# Varying a minibinder against Nodulation protein D 2

The target was Nodulation protein D 2 from Gammaproteobacteria, and its sequence may represent just one domain of the protein.

Target sequence: MNHIVIDDIRRVDLNLLVVLLALYHEQSVTKAAERLYLGQPAVSGALKRLRELVGDPLFVRQGSGMIATPRAETLVQALTPLMASLHSHLFDVPVFSPQTSVKTFRIGMSEWVEQWVMPKFLQQTYQDAPGVYFKVVNVDPYTARDAVEEGIVDVAISLDTISTQETESVQVRNMGYKTVWSQAQMSLSNPITLDEFLSKEHLLVSYRNASSSQLDQYLAQQGKSRRIRYVSPNFSSYPLLLNQQPFLATVPHGLAVIWQQNYNLTVSDVPVDYEDIKLCLLWHKRQTQDPALSWLLAHLQQAMNDGLGHP

The site was mostly helical. It combined the target's N-terminal region with a later helix and mixed hydrophobic side chains with histidines and arginines. The binder was a 68-residue minibinder with four helices.

Starting binder sequence: SRDMFTGLRRLSNAELYTALAILLASQEYGIDFDDLYAHQRRNPADYPPETFDAASVDDLVERYRREQ

Computed backbone of the complex, before any changes:
């Protein structure tokens, strides 16, 4: 990196450079002052400071007007494209083109959501956005909002989120739960009965490492319970555990379909009336008008809508 | 932001310097300006404009690349 250039610029009142460019463009102190919304004494003072900084007159009298010196011409030619580019980046409406833009997005999600949505998302975007890169950040429903608010992620895919003062949320779809087991480990009815469901040991996913879930609270209200043998914050090991031992798992329907296709597991209903998952996108309100984020949201929504599983 | 002259003048010198230093880095390293500038703004305690210098630029670029 050019430390000498950057350190030298750090010591300069950079608004002087804006005045230099205006003087060059207008060829007149009066017209430059008018354009900058400054008094003529302020522009003349800035020119005096510029002369001292550069060690050159920069502009000289020619008749009733002024003309740039060779030194001023050289400075203006070097500075104009730089300052114009800076202004464009800071104040023009951002442009995003998937085919040519170079950008990295950070997307917050849990491991099962990643398994469910990201293969389809990449299939849809890989060829169309060759310079766009993605980093998945592990979040869960308890951490997703903070990750968005703190700028750790650009968007989170989460559950049951709502808009707040700082964040925007949209519900994309609902998804139900399914019961999953290996028929080789247990010969059970399909659809599984409530009695069969309650008679077996269960794997539980809990992001808080809790020993029970809302489903267990519902069962308790009915005077019923199940035995939970194993608790994990992730589903990833469960297909292997289900194929080795006579366990049940209750999982999002989209994940259950993926497991049925890849792990020789049986999928059945949950034999109680249980609320669906509300799958949501969550982002910071300051980014709502960003066309790059709009592109990302549209393709995430499409992949989520095309995703396996139903209410 | 109307034109270059009035738009850039609304920034403090520290803000203008920080943005300019990041633009120069983005051009040198082929990093998208908007990504690198957003990265600085997401980490305001680490890269405050008031003390942003050449070493800050180097650290910002290295952290950005590591986190990519």
């Amino acid at each position: 990196m050019n430390h000498i250039v950057i350190d030298d610029i750090r010591r300069v009142d950079l608004n002087l450079l804006v005045v230099l460019l205006a003087l060059y463009h207008e060829q007149s102190v009066t017209k430059a002052a008018e354009r900058l919304y400054l008094g003529q004494p302020a522009v003349s003072g800035a020119l005096k400071r510029l002369r001292e900084l550069v060690g050159d007159p920069l502009f000289v009298r020619q008749g009733s007007g002024m003309i740039a010196t060779p030194r001023a011409e050289t400075l203006v030619q070097a500075l104009t494209p730089l300052m114009a580019s800076l202004h464009s980046h800071l104040f023009d409406v951002p442009v995003f083109s998937p085919q040519t833009s170079v950008k990295t997005f950070r997307i917050g999600m849990s491991e099962w959501v990643e398994q469910w949505v990201m293969p389809k998302f990449l299939q849809q975007t890989y060829q169309d956005a060759p310079g766009v890169y993605f980093k998945v950040v592990n979040v869960d429903p308890y951490t997703a909002r903070d990750a968005v608010e703190e700028g750790i992620v650009d968007v989170a895919i989460s559950l049951d989120t709502i808009s707040t003062q700082e964040t925007e949320s949209v519900q994309v779809r609902n998804m139900g739960y399914k019961t999953v087991w290996s028929q080789a480990q247990m010969s059970l009815s399909n659809p599984i009965t409530l009695d069969e469901f309650l008679s077996k040991e269960h794997l539980l996913v809990s992001y808080r490492n809790a020993s029970s879930s809302q489903l267990d609270q519902y069962l308790a209200q009915q005077g019923k319970s199940r035995r939970i043998r194993y608790v994990s914050p992730n589903f990833s090991s469960y297909p292997l555990l289900l194929n080795q031992q006579p366990f049940l798992a209750t999982v999002p329907h989209g994940l259950a379909v993926i497991w049925q296709q890849n792990y020789n597991l049986t999928v059945s209903d949950v034999p109680v009336d249980y609320e669906d998952i509300k799958l949501c996108l969550l982002w910071h309100k300051r980014q709502t008008q960003d066309p790059a984020l709009s592109w990302l949201l549209a393709h995430l929504q499409q992949a989520m809508n095309d995703g396996l599983g139903h209410p | 932001s109307r034109d270059m002259f009035t738009g850039l003048r609304r920034l403090s010198n520290a803000e203008l310097y920080t943005a300019l230093a990041i633009l120069l880095a983005s051009q040198e390293y082929g990093i998208d300006f908007d990504d690198l500038y957003a990265h600085q703004r997401r980490n305001p305690a680490d890269y405050p404009p008031e003390t942003f210098d050449a070493a800050s630029v180097d650290d910002l670029v290295e952290r950005y690349r590591r986190e990519q």

Every structure and binding effect described here was predicted by computation, not measured. Each variant was made from the best design so far, called the baseline, and compared with it.

## 1. p.Tyr17Glu

Binder Tyr17, in helix 2, lay against target Ile6, Ile9 and Arg10 and hydrogen-bonded to the Ile6 backbone. With glutamate there, predicted binding was impaired, and the starting design remained the baseline.

Glu17 formed a salt bridge with target Arg10 and touched Ile9 and Leu14, but lost Ile6. The charge pair probably could not repay the loss of an aromatic ring on this largely nonpolar patch.

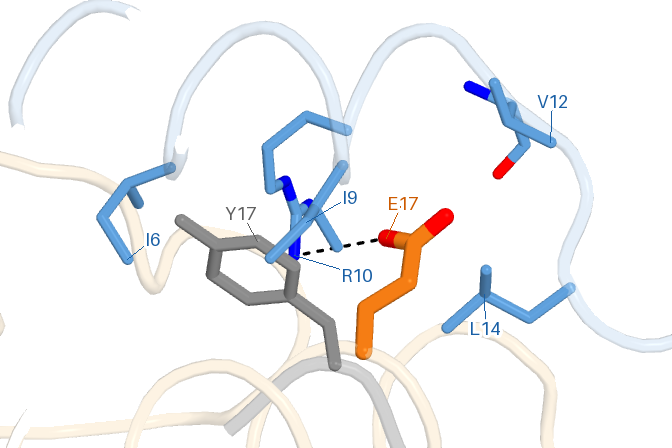
Binder p.Tyr17Glu near target Ile6, Ile9, Arg10 and Leu14, with the old side chain gray, the new one orange and target residues blue. The close-ups each come from a single predicted structure, whose polar contacts are dashed; the discussion ignores those that don't recur across predictions.

## 2. p.Leu16Phe

Binder Leu16, also in helix 2, touched only target Leu14. For p.Leu16Phe, the model expected binding to rise, and this variant became the baseline.

Phe16 kept target Leu14 and reached Val18, Met83 and Leu86. Elsewhere, binder Leu11 met target Phe91, while binder Leu20 lost target Leu82. The larger ring probably filled hydrophobic space between the two parts of the site that leucine had left open.

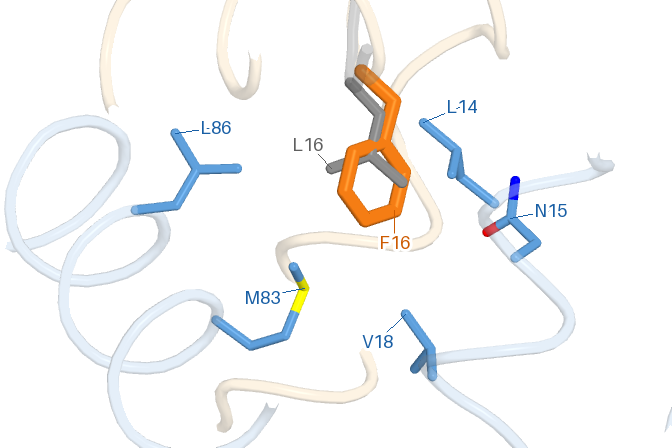
Binder p.Leu16Phe with target Leu14, Val18, Met83 and Leu86.

## 3. p.Asp3Phe

Binder Asp3, in the N-terminal loop, made a salt bridge with target Arg35 and a backbone hydrogen bond to His87. The binder with p.Asp3Phe was predicted to bind about as avidly as the baseline, so the mutation was not kept.

The pose shifted. Phe3 settled against target Val18, Leu21, Ala22, His25, Arg35 and Leu36, the patch binder Phe5 had occupied, with a backbone hydrogen bond to Arg35. Binder Phe5 picked up target Met83 and Ala84, which binder Met4 lost along with target His87. The loop seemed to have traded one set of contacts for a comparable one.

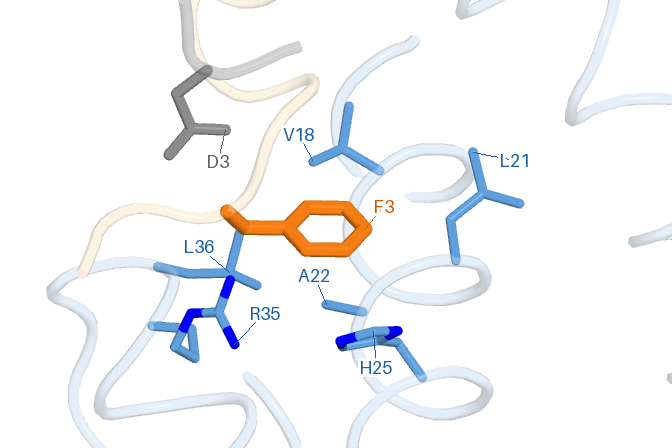
Binder p.Asp3Phe with target Val18, Leu21, Ala22, His25, Arg35 and Leu36, the old binder laid onto the new pose.

## 4. p.Phe5Glu, p.Leu24Tyr and p.Phe33Asn

Binder Phe5, in the N-terminal loop, covered target Val18, Leu21, Ala22, His25, Arg35 and Leu36. Binder Leu24 in helix 2 touched target Leu82, and binder Phe33 in helix 3 met target Leu86, His89 and Leu90. In predicted binding, this triple variant was severely impaired, and it was discarded.

The model could not place it reliably on the target. Swapping two aromatic rings for polar groups plausibly stripped away hydrophobic packing, but no single mutation could be blamed.

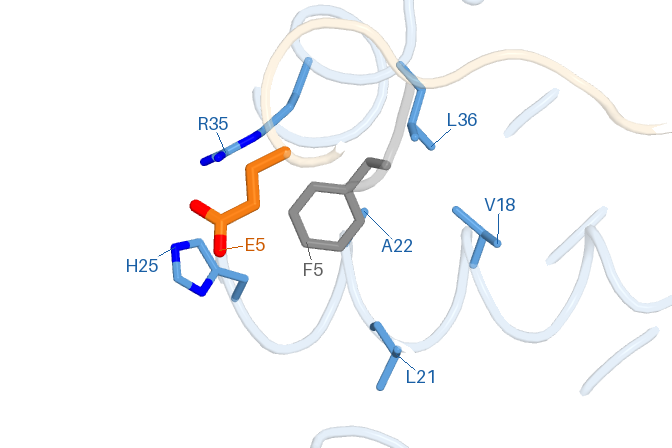
Binder p.Phe5Glu with target Val18, Leu21, Ala22, His25, Arg35 and Leu36, the variant laid onto the earlier design's pose.

## 5. p.Val57Leu

Binder Val57, in helix 4, only grazed target Met1. With leucine in its place, binding was expected to rise, and the mutation joined p.Leu16Phe in the baseline.

Leu57 rested against both Met1 and Ile6 of the target. Its extra length probably closed a gap to these nonpolar side chains.

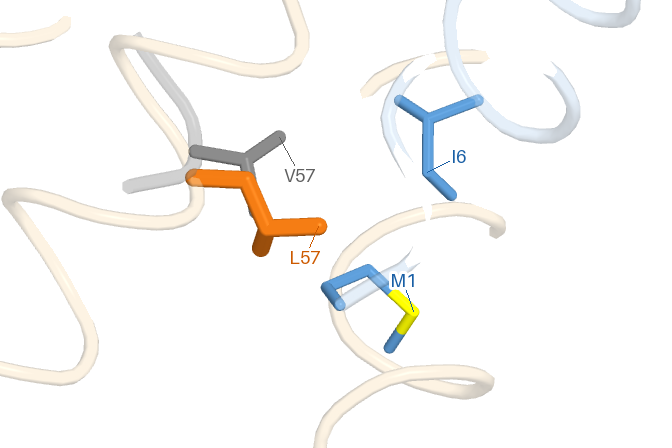
Binder p.Val57Leu with target Met1 and Ile6.

## 6. p.Phe5Asn

Here binder Phe5, whose ring spanned the target patch from Val18 to Leu36, was mutated alone. The binder with p.Phe5Asn was predicted to bind far less avidly than the baseline, which stood.

Asn5 retained only target Val18 and Leu36. Its neighbors loosened too: binder Thr6, Leu8 and Arg9 lost target Tyr37, Val18 and Leu38, respectively, although Leu8 gained target Phe91. A small polar amide apparently could not anchor the loop as the ring had. This also fitted the result for variant 4.

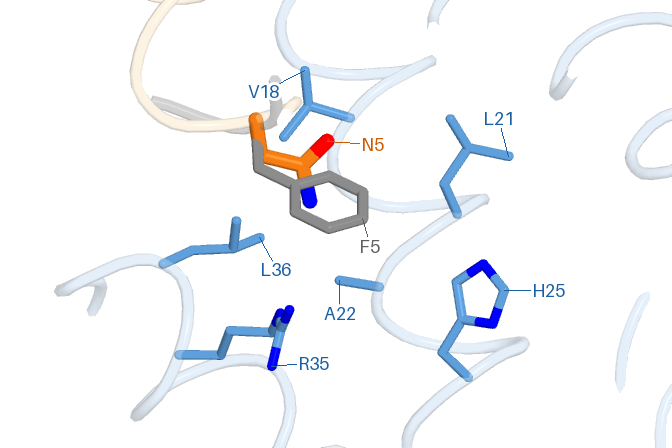
Binder p.Phe5Asn with target Val18, Leu21, Ala22, His25, Arg35 and Leu36.

## 7. p.Leu11Phe

Binder Leu11, in the loop between helices 1 and 2, touched target Phe91. With phenylalanine there, predicted binding was greatly impaired, and the baseline did not change.

Phe11 reached target Leu90 as well as Phe91, and new hydrogen bonds appeared elsewhere. However, binder Leu8 and Phe16 both lost target Val18, and binder Asn13 lost its hydrogen bond to the target Val12 backbone. The bulkier ring may have pushed its neighbors out of position.

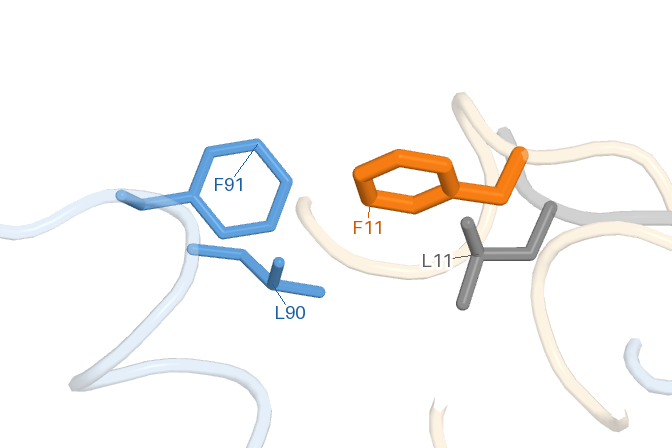
Binder p.Leu11Phe with target Leu90 and Phe91.

## 8. p.Leu23Phe

Binder Leu23, in helix 2, sat against target Leu82 and Leu86. For p.Leu23Phe, the model expected binding to fall, so leucine stayed.

Phe23 kept both partners and added target Ser85 and His89, while binder Leu20 exchanged target Met83 for Leu86. The contacts did not clearly explain the decline, though the added partners were polar and perhaps offered the ring little.

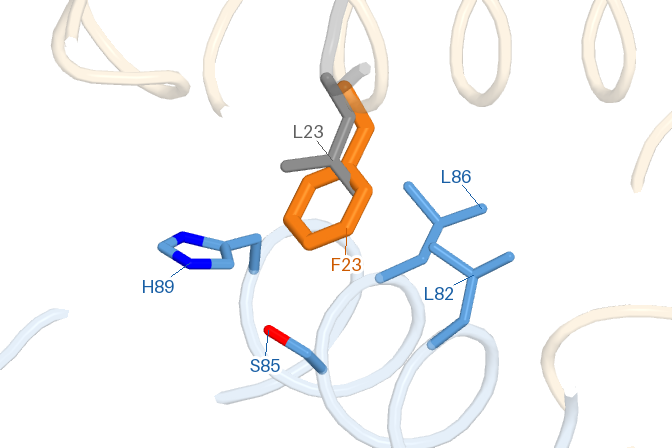
Binder p.Leu23Phe with target Leu82, Ser85, Leu86 and His89.

## 9. p.Leu20Ile

Binder Leu20, in helix 2, nestled among target Leu14, Leu82 and Met83. The binder with p.Leu20Ile was predicted to bind much less avidly than the baseline and was set aside.

Ile20 touched target Leu82 and Leu86 but gave up Leu14 and Met83, and binder Leu24 lost target Leu82. Isoleucine matches leucine in size but branches closer to the backbone, so shape was the likely problem.

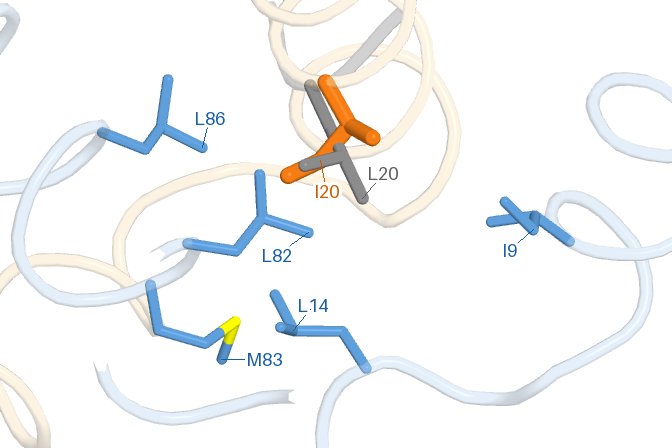
Binder p.Leu20Ile with target Leu14, Leu82, Met83 and Leu86.

## 10. p.Arg42Asn

Binder Arg42, in helix 3, had no consistent partner on the target. Predicted binding for p.Arg42Asn was essentially unchanged, and arginine was retained.

Asn42 touched target Gly151 and hydrogen-bonded to Arg286. A polar contact at the edge of an interface competes with water, which may explain why this one added so little.

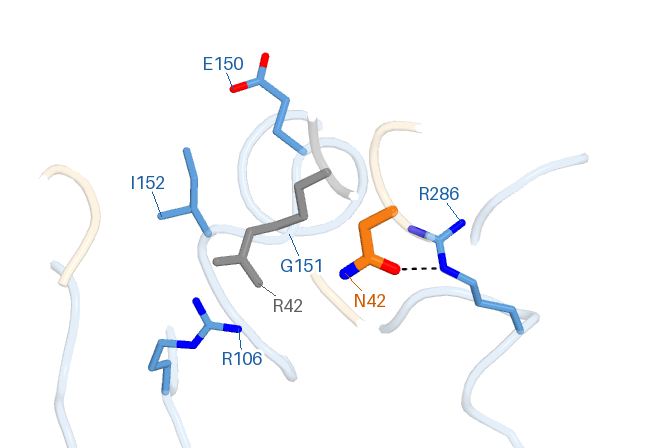
Binder p.Arg42Asn with target Gly151 and Arg286.

## 11. p.Leu11Phe, p.Leu23Lys and p.Tyr29Phe

Binder Leu11, in its loop, touched target Phe91. In helix 2, binder Leu23 met target Leu82 and Leu86, and binder Tyr29 lay against target Met1 and hydrogen-bonded to its backbone. For the three mutations together, the model expected binding to fall steeply, and none was kept.

No dependable binding arrangement emerged. Phe11 had already fared badly alone, Lys23 would bring a charge to a leucine surface, and Phe29 lacked tyrosine's hydroxyl. Any of these might have contributed.

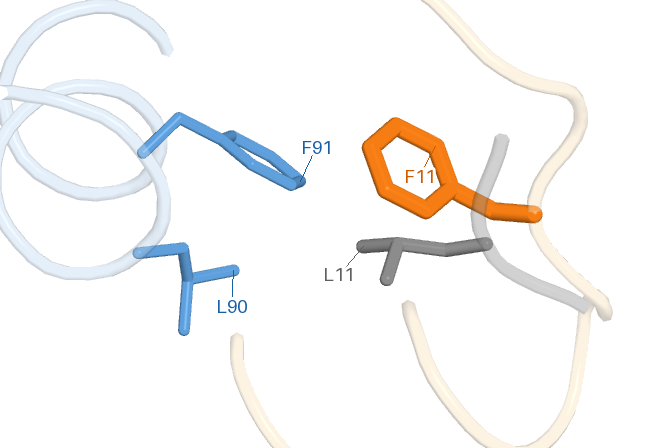
Binder p.Leu11Phe with target Leu90 and Phe91, the variant laid onto the earlier design's pose.

## 12. p.Asp3Gly, p.Tyr17Phe and p.Ala55Gln

Binder Asp3, in the N-terminal loop, paired with target Arg35 and His87. Binder Tyr17 in helix 2 covered target Ile6, Ile9 and Arg10, and binder Ala55 in helix 4 brushed target His3. The triple variant was predicted to bind more avidly than the baseline, and all three mutations were carried forward.

Gly3 lost aspartate's contacts and just skimmed target Leu21. Phe17 kept the ring's partners without the hydrogen bond to the target Ile6 backbone, and Gln55 made fuller contact with target His3. The loop also rearranged: binder Met4 left target Met83, Ala84 and His87 for His25, while binder Phe5 gained target Met83 and Ala84. Glycine's flexibility may have permitted this, but the gain could not be assigned to any one mutation.

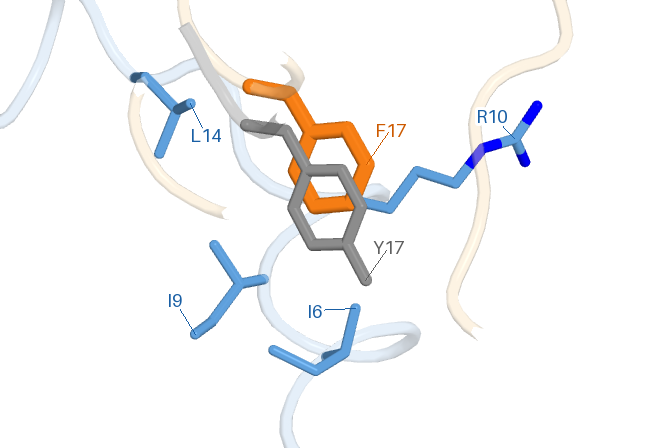
Binder p.Tyr17Phe with target Ile6, Ile9, Arg10 and Leu14.

## 13. p.Val61Ile

Binder Val61, in helix 4, made no lasting contact with the target. With isoleucine there, predicted binding was about the same, and the baseline stood.

Ile61 came only within glancing reach of target Met1, probably burying too little surface to matter.

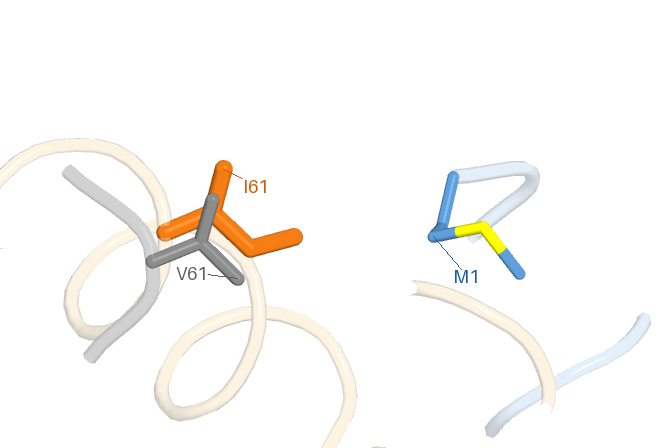
Binder p.Val61Ile with target Met1.

## 14. p.Asp53Thr

Binder Asp53, in the loop before helix 4, leaned against target Arg10. For p.Asp53Thr, the model expected binding to hold, and the mutation was not adopted.

Thr53 made the same contact, suggesting that the negative charge had contributed little.

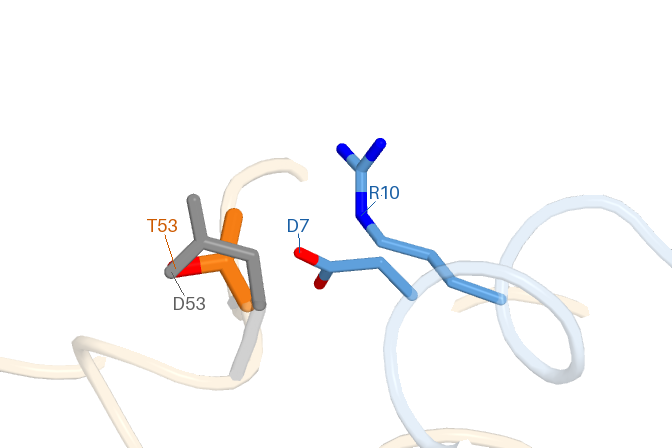
Binder p.Asp53Thr with target Asp7 and Arg10.

## 15. p.Leu11Phe

Binder Leu11 still touched target Phe91 from its loop when this mutation was tried on the baseline from variant 12. The binder was predicted to bind less avidly than that baseline, so Leu11 remained.

Phe11 again added target Leu90, but this time binder Leu8 lost target Met83. The predicted penalty was smaller than in variant 7, yet it again suggested that the ring disturbed neighboring packing.

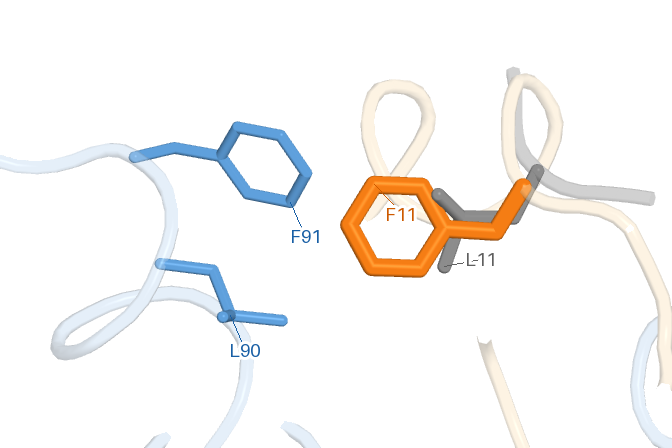
Binder p.Leu11Phe with target Leu90 and Phe91.

## The resulting design

The best design was variant 12, carrying p.Asp3Gly, p.Leu16Phe, p.Tyr17Phe, p.Ala55Gln and p.Val57Leu. It was predicted to bind far better than the starting design, and its interface was modeled with confidence.

Final binder sequence: SRGMFTGLRRLSNAEFFTALAILLASQEYGIDFDDLYAHQRRNPADYPPETFDAQSLDDLVERYRREQ

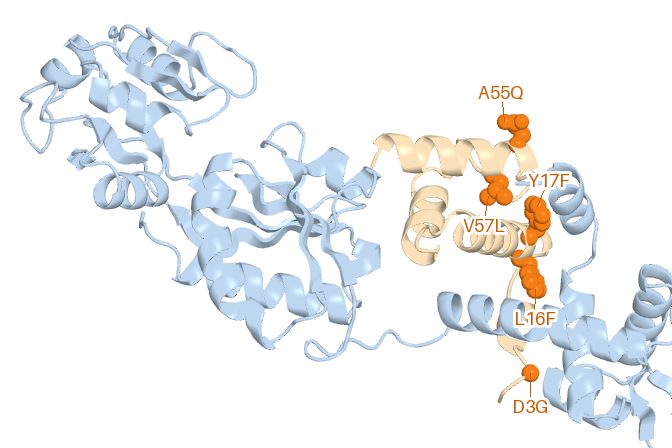
The whole final complex, with the target pale blue, the binder pale orange and side chains that differ from the start as orange spheres.

## What the target wanted from a binder

The predictions favored a well-fitted hydrophobic interface. At binder position 16, they preferred phenylalanine, bridging target Leu14 and Val18 to Met83 and Leu86. At binder position 5, phenylalanine far outdid asparagine, and it ended up against target Leu21, Thr80, Met83, Ala84 and His87. Binder position 17 suited an aromatic ring over target Ile6, Ile9 and Arg10, and binder position 57 suited a leucine long enough to reach target Met1 and Ile6.

Leucine was also favored at binder position 11, beside target Phe91, and at positions 20 and 23, facing the helix bearing target Leu82 and Leu86. Binder Leu8, Leu24, Tyr29 and Phe33 added packing, but none was tested alone.

The predictions argued against polar replacements for the rings at binder positions 5 and 17, phenylalanine at 11 or 23, and isoleucine at 20. The substitutions tried at binder positions 42, 53 and 61 made little difference, and the salt bridge from binder Asp3 appeared dispensable. Added contacts were not enough in themselves: the predictions favored side chains that filled nonpolar gaps while leaving the main surrounding contacts in place.